Student: Which surface does this minibinder cover on its target, an addiction module toxin of the RelE/StbE family from Nevskiaceae?

The target sequence is MKLRFTNRATRDLQRLRAFIADDNPLAARRKIDVLRRSIRTLLDQPQIGREIDQASGMRQWIAGDYVVRYFIDDQILTVNRIWHGKEERPALG

The starting binder is MKIELNKKQKKVVDAEAFGLMLSILQSDESKEIKEFMQEILKSILNVSGFDEEYFKELKEEVKELIGEKQ

In silico complex, binder last:
Amino acid sequence: MKLRFTNRATRDLQRLRAFIADDNPLAARRKIDVLRRSIRTLLDQPQIGREIDQASGMRQWIAGDYVVRYFIDDQILTVNRIWHGKEERPALG
Amino acid sequence: MKIELNKKQKKVVDAEAFGLMLSILQSDESKEIKEFMQEILKSILNVSGFDEEYFKELKEEVKELIGEKQ
Repeated sequence: MKLRFTNRATRDLQRLRAFIADDNPLAARRKIDVLRRSIRTLLDQPQIGREIDQASGMRQWIAGDYVVRYFIDDQILTVNRIWHGKEERPALG
Repeated sequence: MKIELNKKQKKVVDAEAFGLMLSILQSDESKEIKEFMQEILKSILNVSGFDEEYFKELKEEVKELIGEKQ
């Protein structure tokens, strides 16, 4: 199964990298590594997330301190949004 | 030319470099175009004081994230 990120998810990752970075880019990389390993677990068990919208098939999964919204289409797991649990929750349409 | 960046500016450049690398590597562009875009990014980072080791680590981080490597 292939992993992709929407443009919104890419911007979320950029924000998260800046938000969780102490004052050091290497510290930011270390914290993203934790998120990366959690997303890999999701690829192994793509149905583990709770379906939050039946029409789109959007699912939500809590990966440690992060919340991941994603959907699966044609063997591609597409991450739509990512945020830290201490951030304001993105709007759900 | 070389540009001296403060801590805040380095965070911005790092975040933008990450996003660009992710966009390049997950795109449907040819291998040749992806390599060209990476060389541009590498050159920009070098001017900003981010060395080749940073670029290699950034690239590996993104490759591991998307799981796709030829």

Tutor: It covers the target's opening strand and two helices, where hydrophobic F5 and L13 lie among charged residues such as R4, R17 and R40. The binder meets them mainly with its first and third helices. All structures and binding outcomes here are predicted, not measured.

Student: Is the A15S/E64Q variant a poorer binder than the starting design?

Tutor: No, it is predicted to bind better, and becomes the reference. Binder position 15, in the first helix, keeps its backbone hydrogen bond to target Q14. In the third helix, E64 sits near the target's like-charged D33, whereas neutral Q64 just grazes target R36. Relief of that repulsion is a plausible explanation, though the two substitutions are not separated.

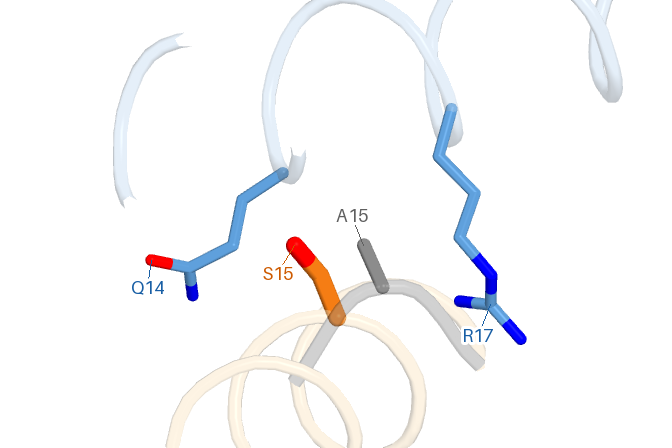
A15S beside target Q14 and R17, with the old side chain gray, the new one orange and target residues blue. Each close-up shows one of several predicted models, with close polar atoms joined by dashes; the text counts only contacts that most of the models share.

Student: Does S43K/L65W bring a gain of affinity?

Tutor: Yes, predicted affinity improves, and this becomes the reference, retaining A15S/E64Q. Position 43, in the binder's second helix, has no lasting target contact either way. In the third helix, L65 rests against target F5, while W65 spreads across F5, L13, L35, R36 and I39 and forms a backbone hydrogen bond to R40. The broad indole probably fills this largely hydrophobic patch better, although K43 could contribute indirectly.

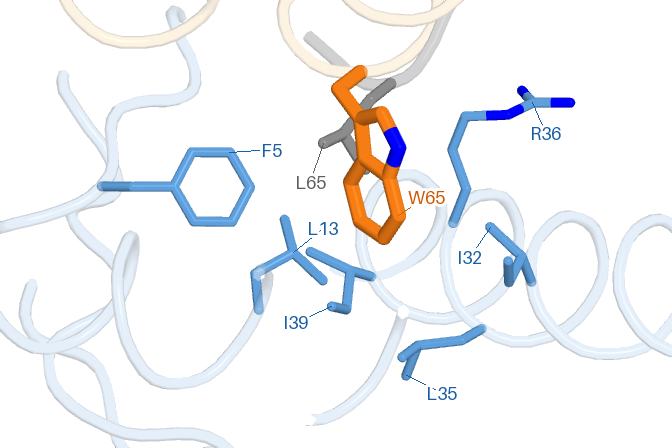
L65W among target F5, L13, I32, L35, R36 and I39.

Student: How does L22F/E61D affect the bound state?

Tutor: It is greatly destabilised in the model, so neither substitution is kept. In the first helix, F22 keeps leucine's contacts with target F5 and T10 and adds L13. The shorter D61, in the third helix, still pairs with target R17. However, binder W65 loses I39, and binder K11 and E16 lose contacts with target D22 and Q14. The larger ring may shift the binder's seating, despite the contact it adds.

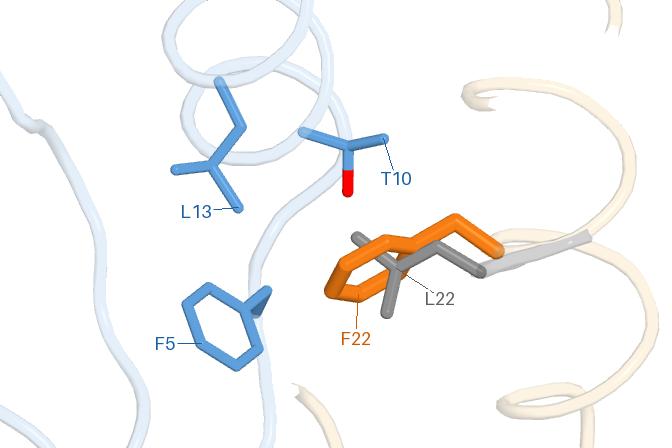
L22F with target F5, T10 and L13.

Student: Is the binder improved by S15L/W65F?

Tutor: It appears not; predicted binding is far worse. L15 keeps the backbone bond to target Q14 and adds packing there, but neighbouring binder E16 loses its links to R11 and Q14. F65 reaches target I32 while giving up L35 and the bond to R40. Either crowding at 15 or a smaller ring at 65 could be responsible.

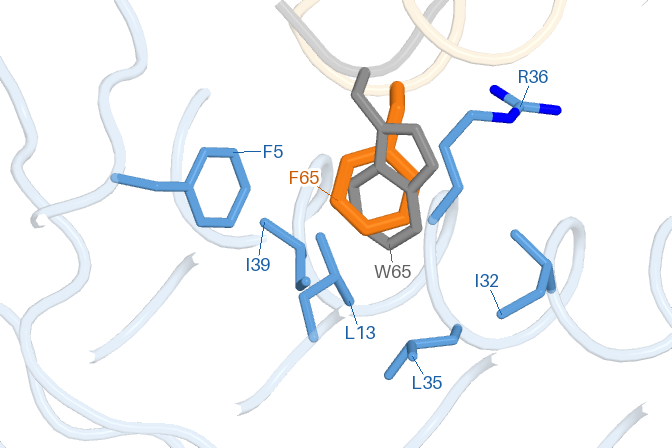
W65F among target F5, L13, I32, L35, R36 and I39.

Student: Does E16Y/E61F weaken or strengthen the association?

Tutor: It weakens it sharply, by prediction. Binder E16 forms a salt bridge with target R11 and a hydrogen bond with Q14, whereas Y16 only brushes Q14. F61 trades the salt bridge to R17 for packing against target I32, and binder W65 loses its bond to R40. Neutral rings seem poor replacements for acids facing arginines.

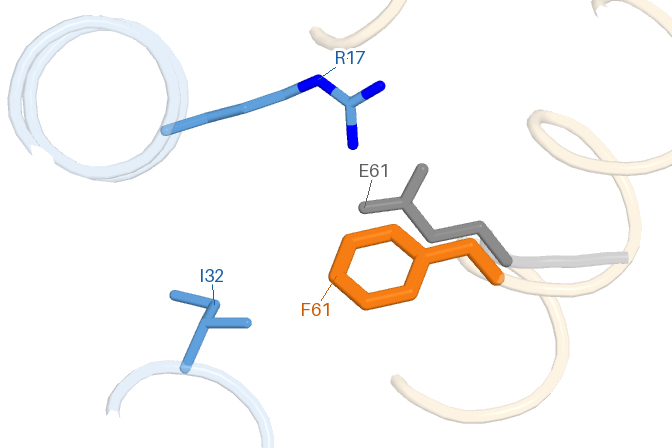
E61F with target R17 and I32.

Student: Is F18R/W65M a poorer binder than the reference?

Tutor: Yes, it is predicted to be far poorer, and no reliable bound arrangement emerges, so the new contacts are unknown. In the reference, F18 in the binder's first helix lies against target L13 and R17. Arginine would bring positive charge beside R17, and methionine would remove the broad ring at 65.

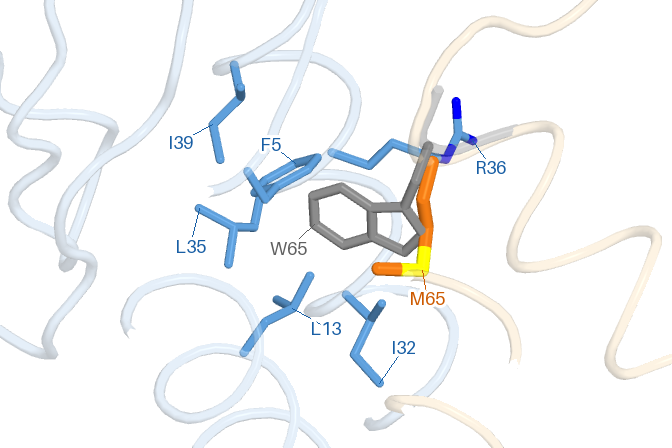
W65M laid onto the reference pose, with target F5, L13, I32, L35, R36 and I39.

Student: Does D14E/F18I raise affinity?

Tutor: No, predicted affinity falls steeply, and the binder's placement is again uncertain. Binder D14 forms a salt bridge with target R17, next to F18. Glutamate keeps the charge and isoleucine stays hydrophobic, so reach or shape may matter here, though I cannot say at which position.

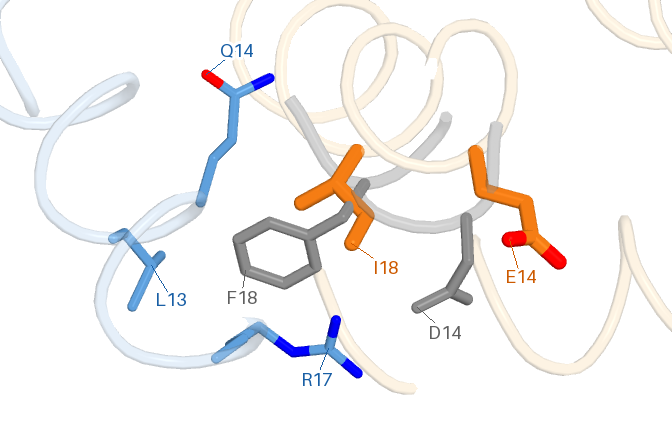
F18I and D14E with target L13, Q14 and R17.

Student: What is the impact of D14Y/Q26E on the bound state?

Tutor: The prediction is a strong destabilisation. Y14 lies against target R17 and A18 but cannot form the salt bridge. E26, in the first helix, keeps glutamine's hydrogen bond to the backbone of target F5 and adds packing against R4 and F5. Binder K11 also stops packing against target D22. The extra packing may not repay the lost charge pair.

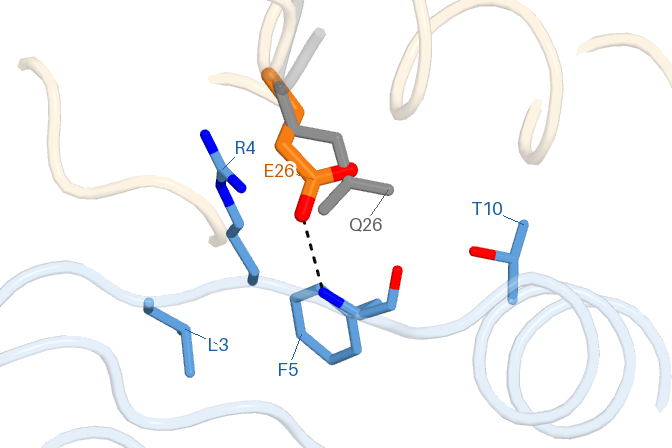
Q26E with target L3, R4, F5 and T10.

Student: Does E61R/G67Y improve the binder?

Tutor: It appears not; modelled binding worsens greatly, with no dependable pose. Arginine replaces the binder's E61, a partner of target R17, and would be expected to repel it. G67, in a binder loop, only skims target R40, and tyrosine there adds bulk and restricts the backbone. Either could hurt.

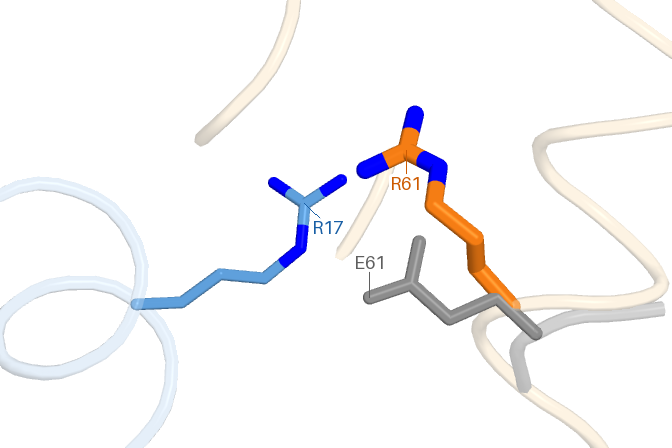
E61R laid onto the reference pose, with target R17.

Student: Does K11E/W65Y strengthen or weaken the association?

Tutor: It is predicted to weaken it. K11, in the binder's first helix, packs and forms a salt bridge with target D22, while the like-charged E11 holds no lasting contact. Y65 keeps L13, L35, R36 and I39 but loses F5 and the bond to R40. A new hydrogen bond from binder Q64 to R36 apparently does not compensate.

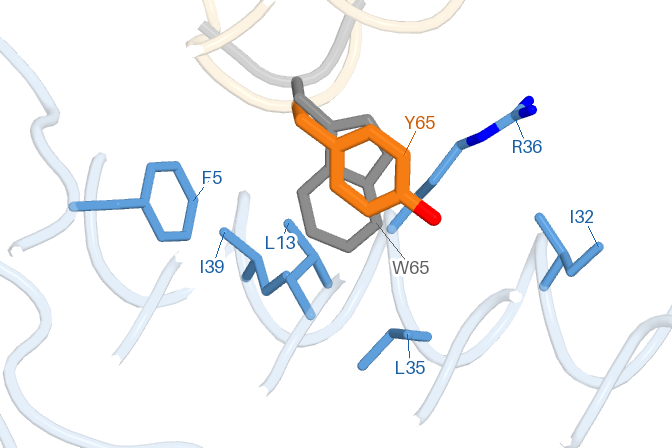
W65Y among target F5, L13, I32, L35, R36 and I39.

Student: Is E35K/W65L a poorer binder?

Tutor: Yes, poorer in the prediction. Binder position 35, in the second helix, has no persistent target contact with either residue. The restored leucine makes only glancing contact with target L3, L13, R36 and I39, and binder K11 loses its packing against D22. This supports the inference that tryptophan fills the patch better, though an indirect effect of K35 remains possible.

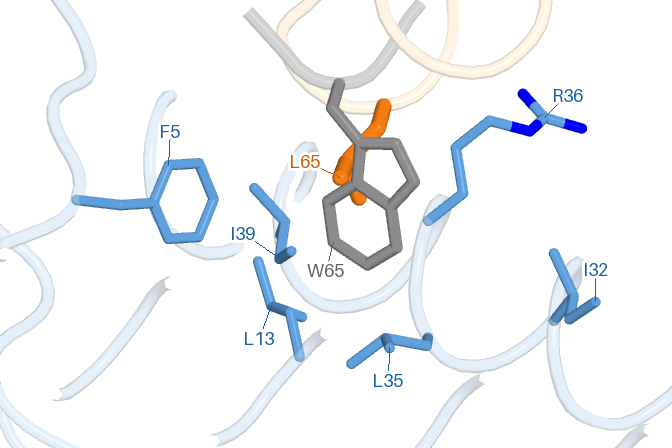
W65L among target F5, L13, I32, L35, R36 and I39.

Student: Is there a gain of affinity from F18E/L22I?

Tutor: No, computed affinity drops heavily, and the model cannot place the binder with confidence. Glutamate might seem suited to target R17, but it removes the ring that also covers L13. Isoleucine branches closer to the backbone than leucine, which could spoil the fit against target F5 and T10.

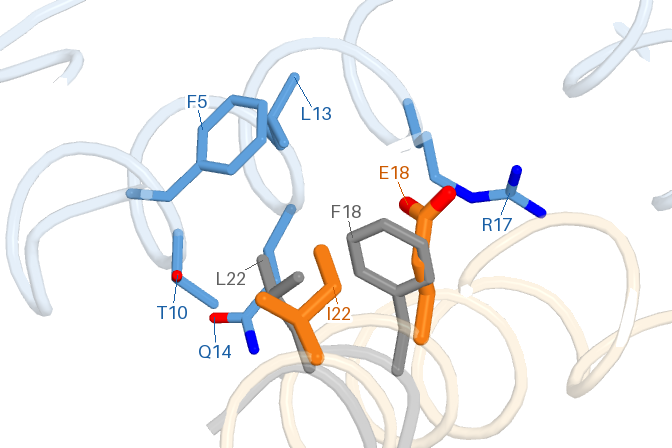
F18E and L22I with target F5, T10, L13, Q14 and R17.

Student: How would you characterise the bound state with F18Y/E61K?

Tutor: It is predicted to be severely destabilised, leaving no trustworthy pose. Tyrosine only adds a hydroxyl to the ring facing target L13 and R17, while lysine reverses a charge that pairs with R17. The reversal is the likelier cause on chemical grounds, but the hydroxyl may also be unwelcome.

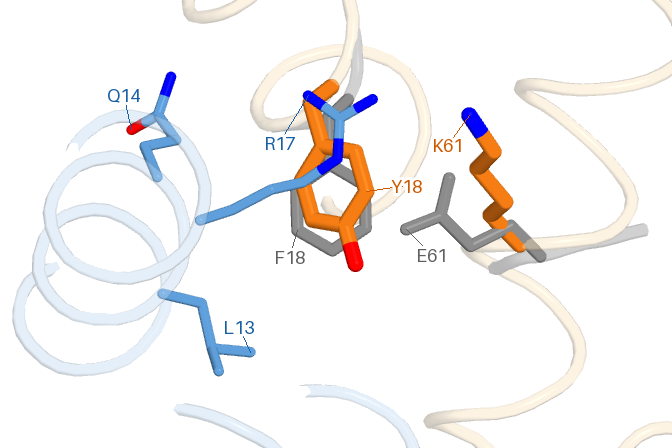
F18Y and E61K with target L13, Q14 and R17.

Student: Is the binder improved by L22M/W65H?

Tutor: It appears not; binding is expected to be much worse. M22 preserves the contacts with target F5 and T10, but the smaller, more polar H65 retains only L13 and R36. Binder E16 loses R11 and Q14. Binder F18, Q64 and I66 each gain a contact, which seemingly cannot offset the poorer coverage of the hydrophobic patch.

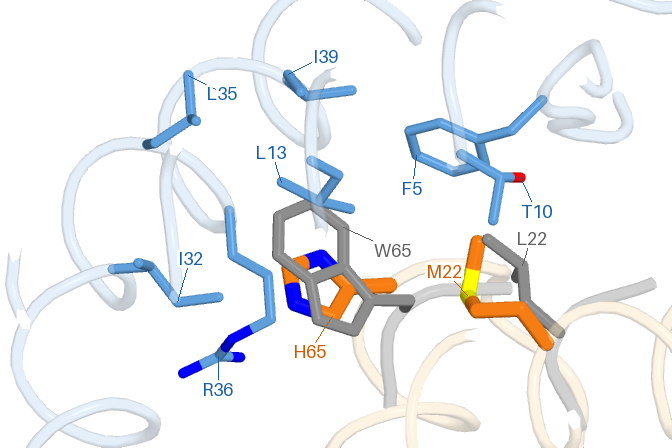
W65H and L22M with target F5, T10, L13, I32, L35, R36 and I39.

Student: Does L22Q/E61K weaken or strengthen the association?

Tutor: It weakens it greatly in the model, and the bound arrangement is unresolved. Glutamine would put a polar amide where binder L22 meets target F5 and T10, and lysine again replaces a partner of R17. Every variant with a positive residue at 61 fares badly, but each carries another substitution.

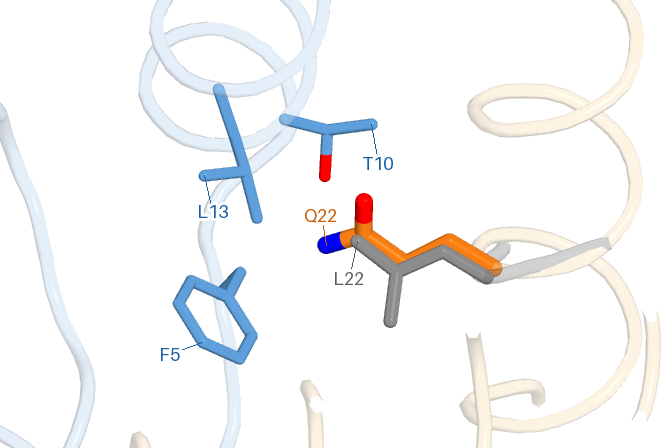
L22Q laid onto the reference pose, with target F5, T10 and L13.

Student: Is D28W/I66Q a poorer binder than the reference?

Tutor: Yes, it is predicted to be poorer. D28, in a binder loop, forms a salt bridge with target R4, whereas W28 merely grazes I76. Q66, in the third helix, lacks isoleucine's backbone bond to target R40 and only brushes L3. Binder W65 also loses F5 and its own bond to R40, so the cost may extend beyond the substituted positions.

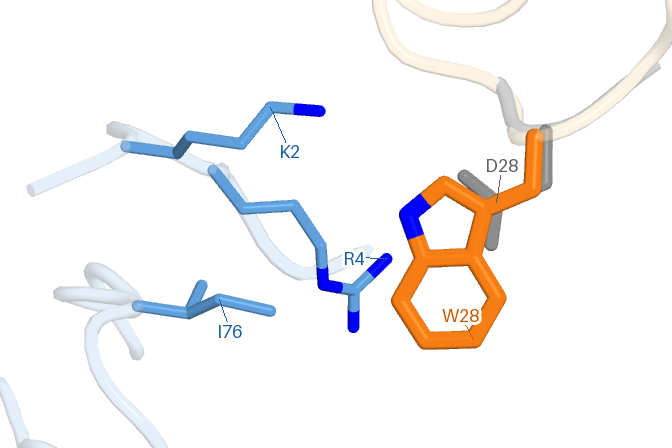
D28W with target K2, R4 and I76.

Student: Which design is best overall?

Tutor: The one carrying A15S/S43K/E64Q/L65W. It is predicted to bind far better than the start, with a confidently modelled interface.

Its sequence is MKIELNKKQKKVVDSEAFGLMLSILQSDESKEIKEFMQEILKKILNVSGFDEEYFKELKEEVKQWIGEKQ

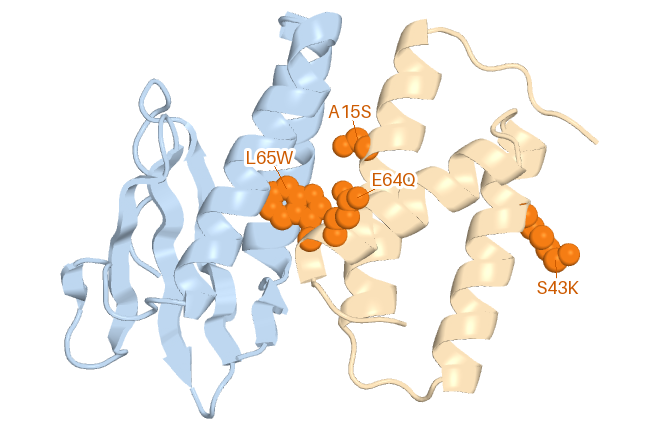
The whole final complex, with the target pale blue, the binder pale orange and side chains that differ from the start as orange spheres.

Student: What does this target want from a binder?

Tutor: The predictions favor a hydrophobic centre: tryptophan at binder position 65 over target F5, L13, L35, R36 and I39, phenylalanine at 18 against L13 and R17, and leucine at 22 against F5 and T10. Around it they favor complementary charges, with binder D14 and E61 facing R17, E16 facing R11, D28 facing R4, and K11 facing D22. Binder S15, Q26, W65 and I66 add hydrogen bonds involving backbone atoms, and neutral Q64 avoids a like charge near target D33.

Because substitutions come in pairs, these individual preferences are inferences. Still, the predictions argue against shrinking the side chain at 65, reshaping 18 or 22, reversing paired charges, or trading salt bridges for aromatic bulk.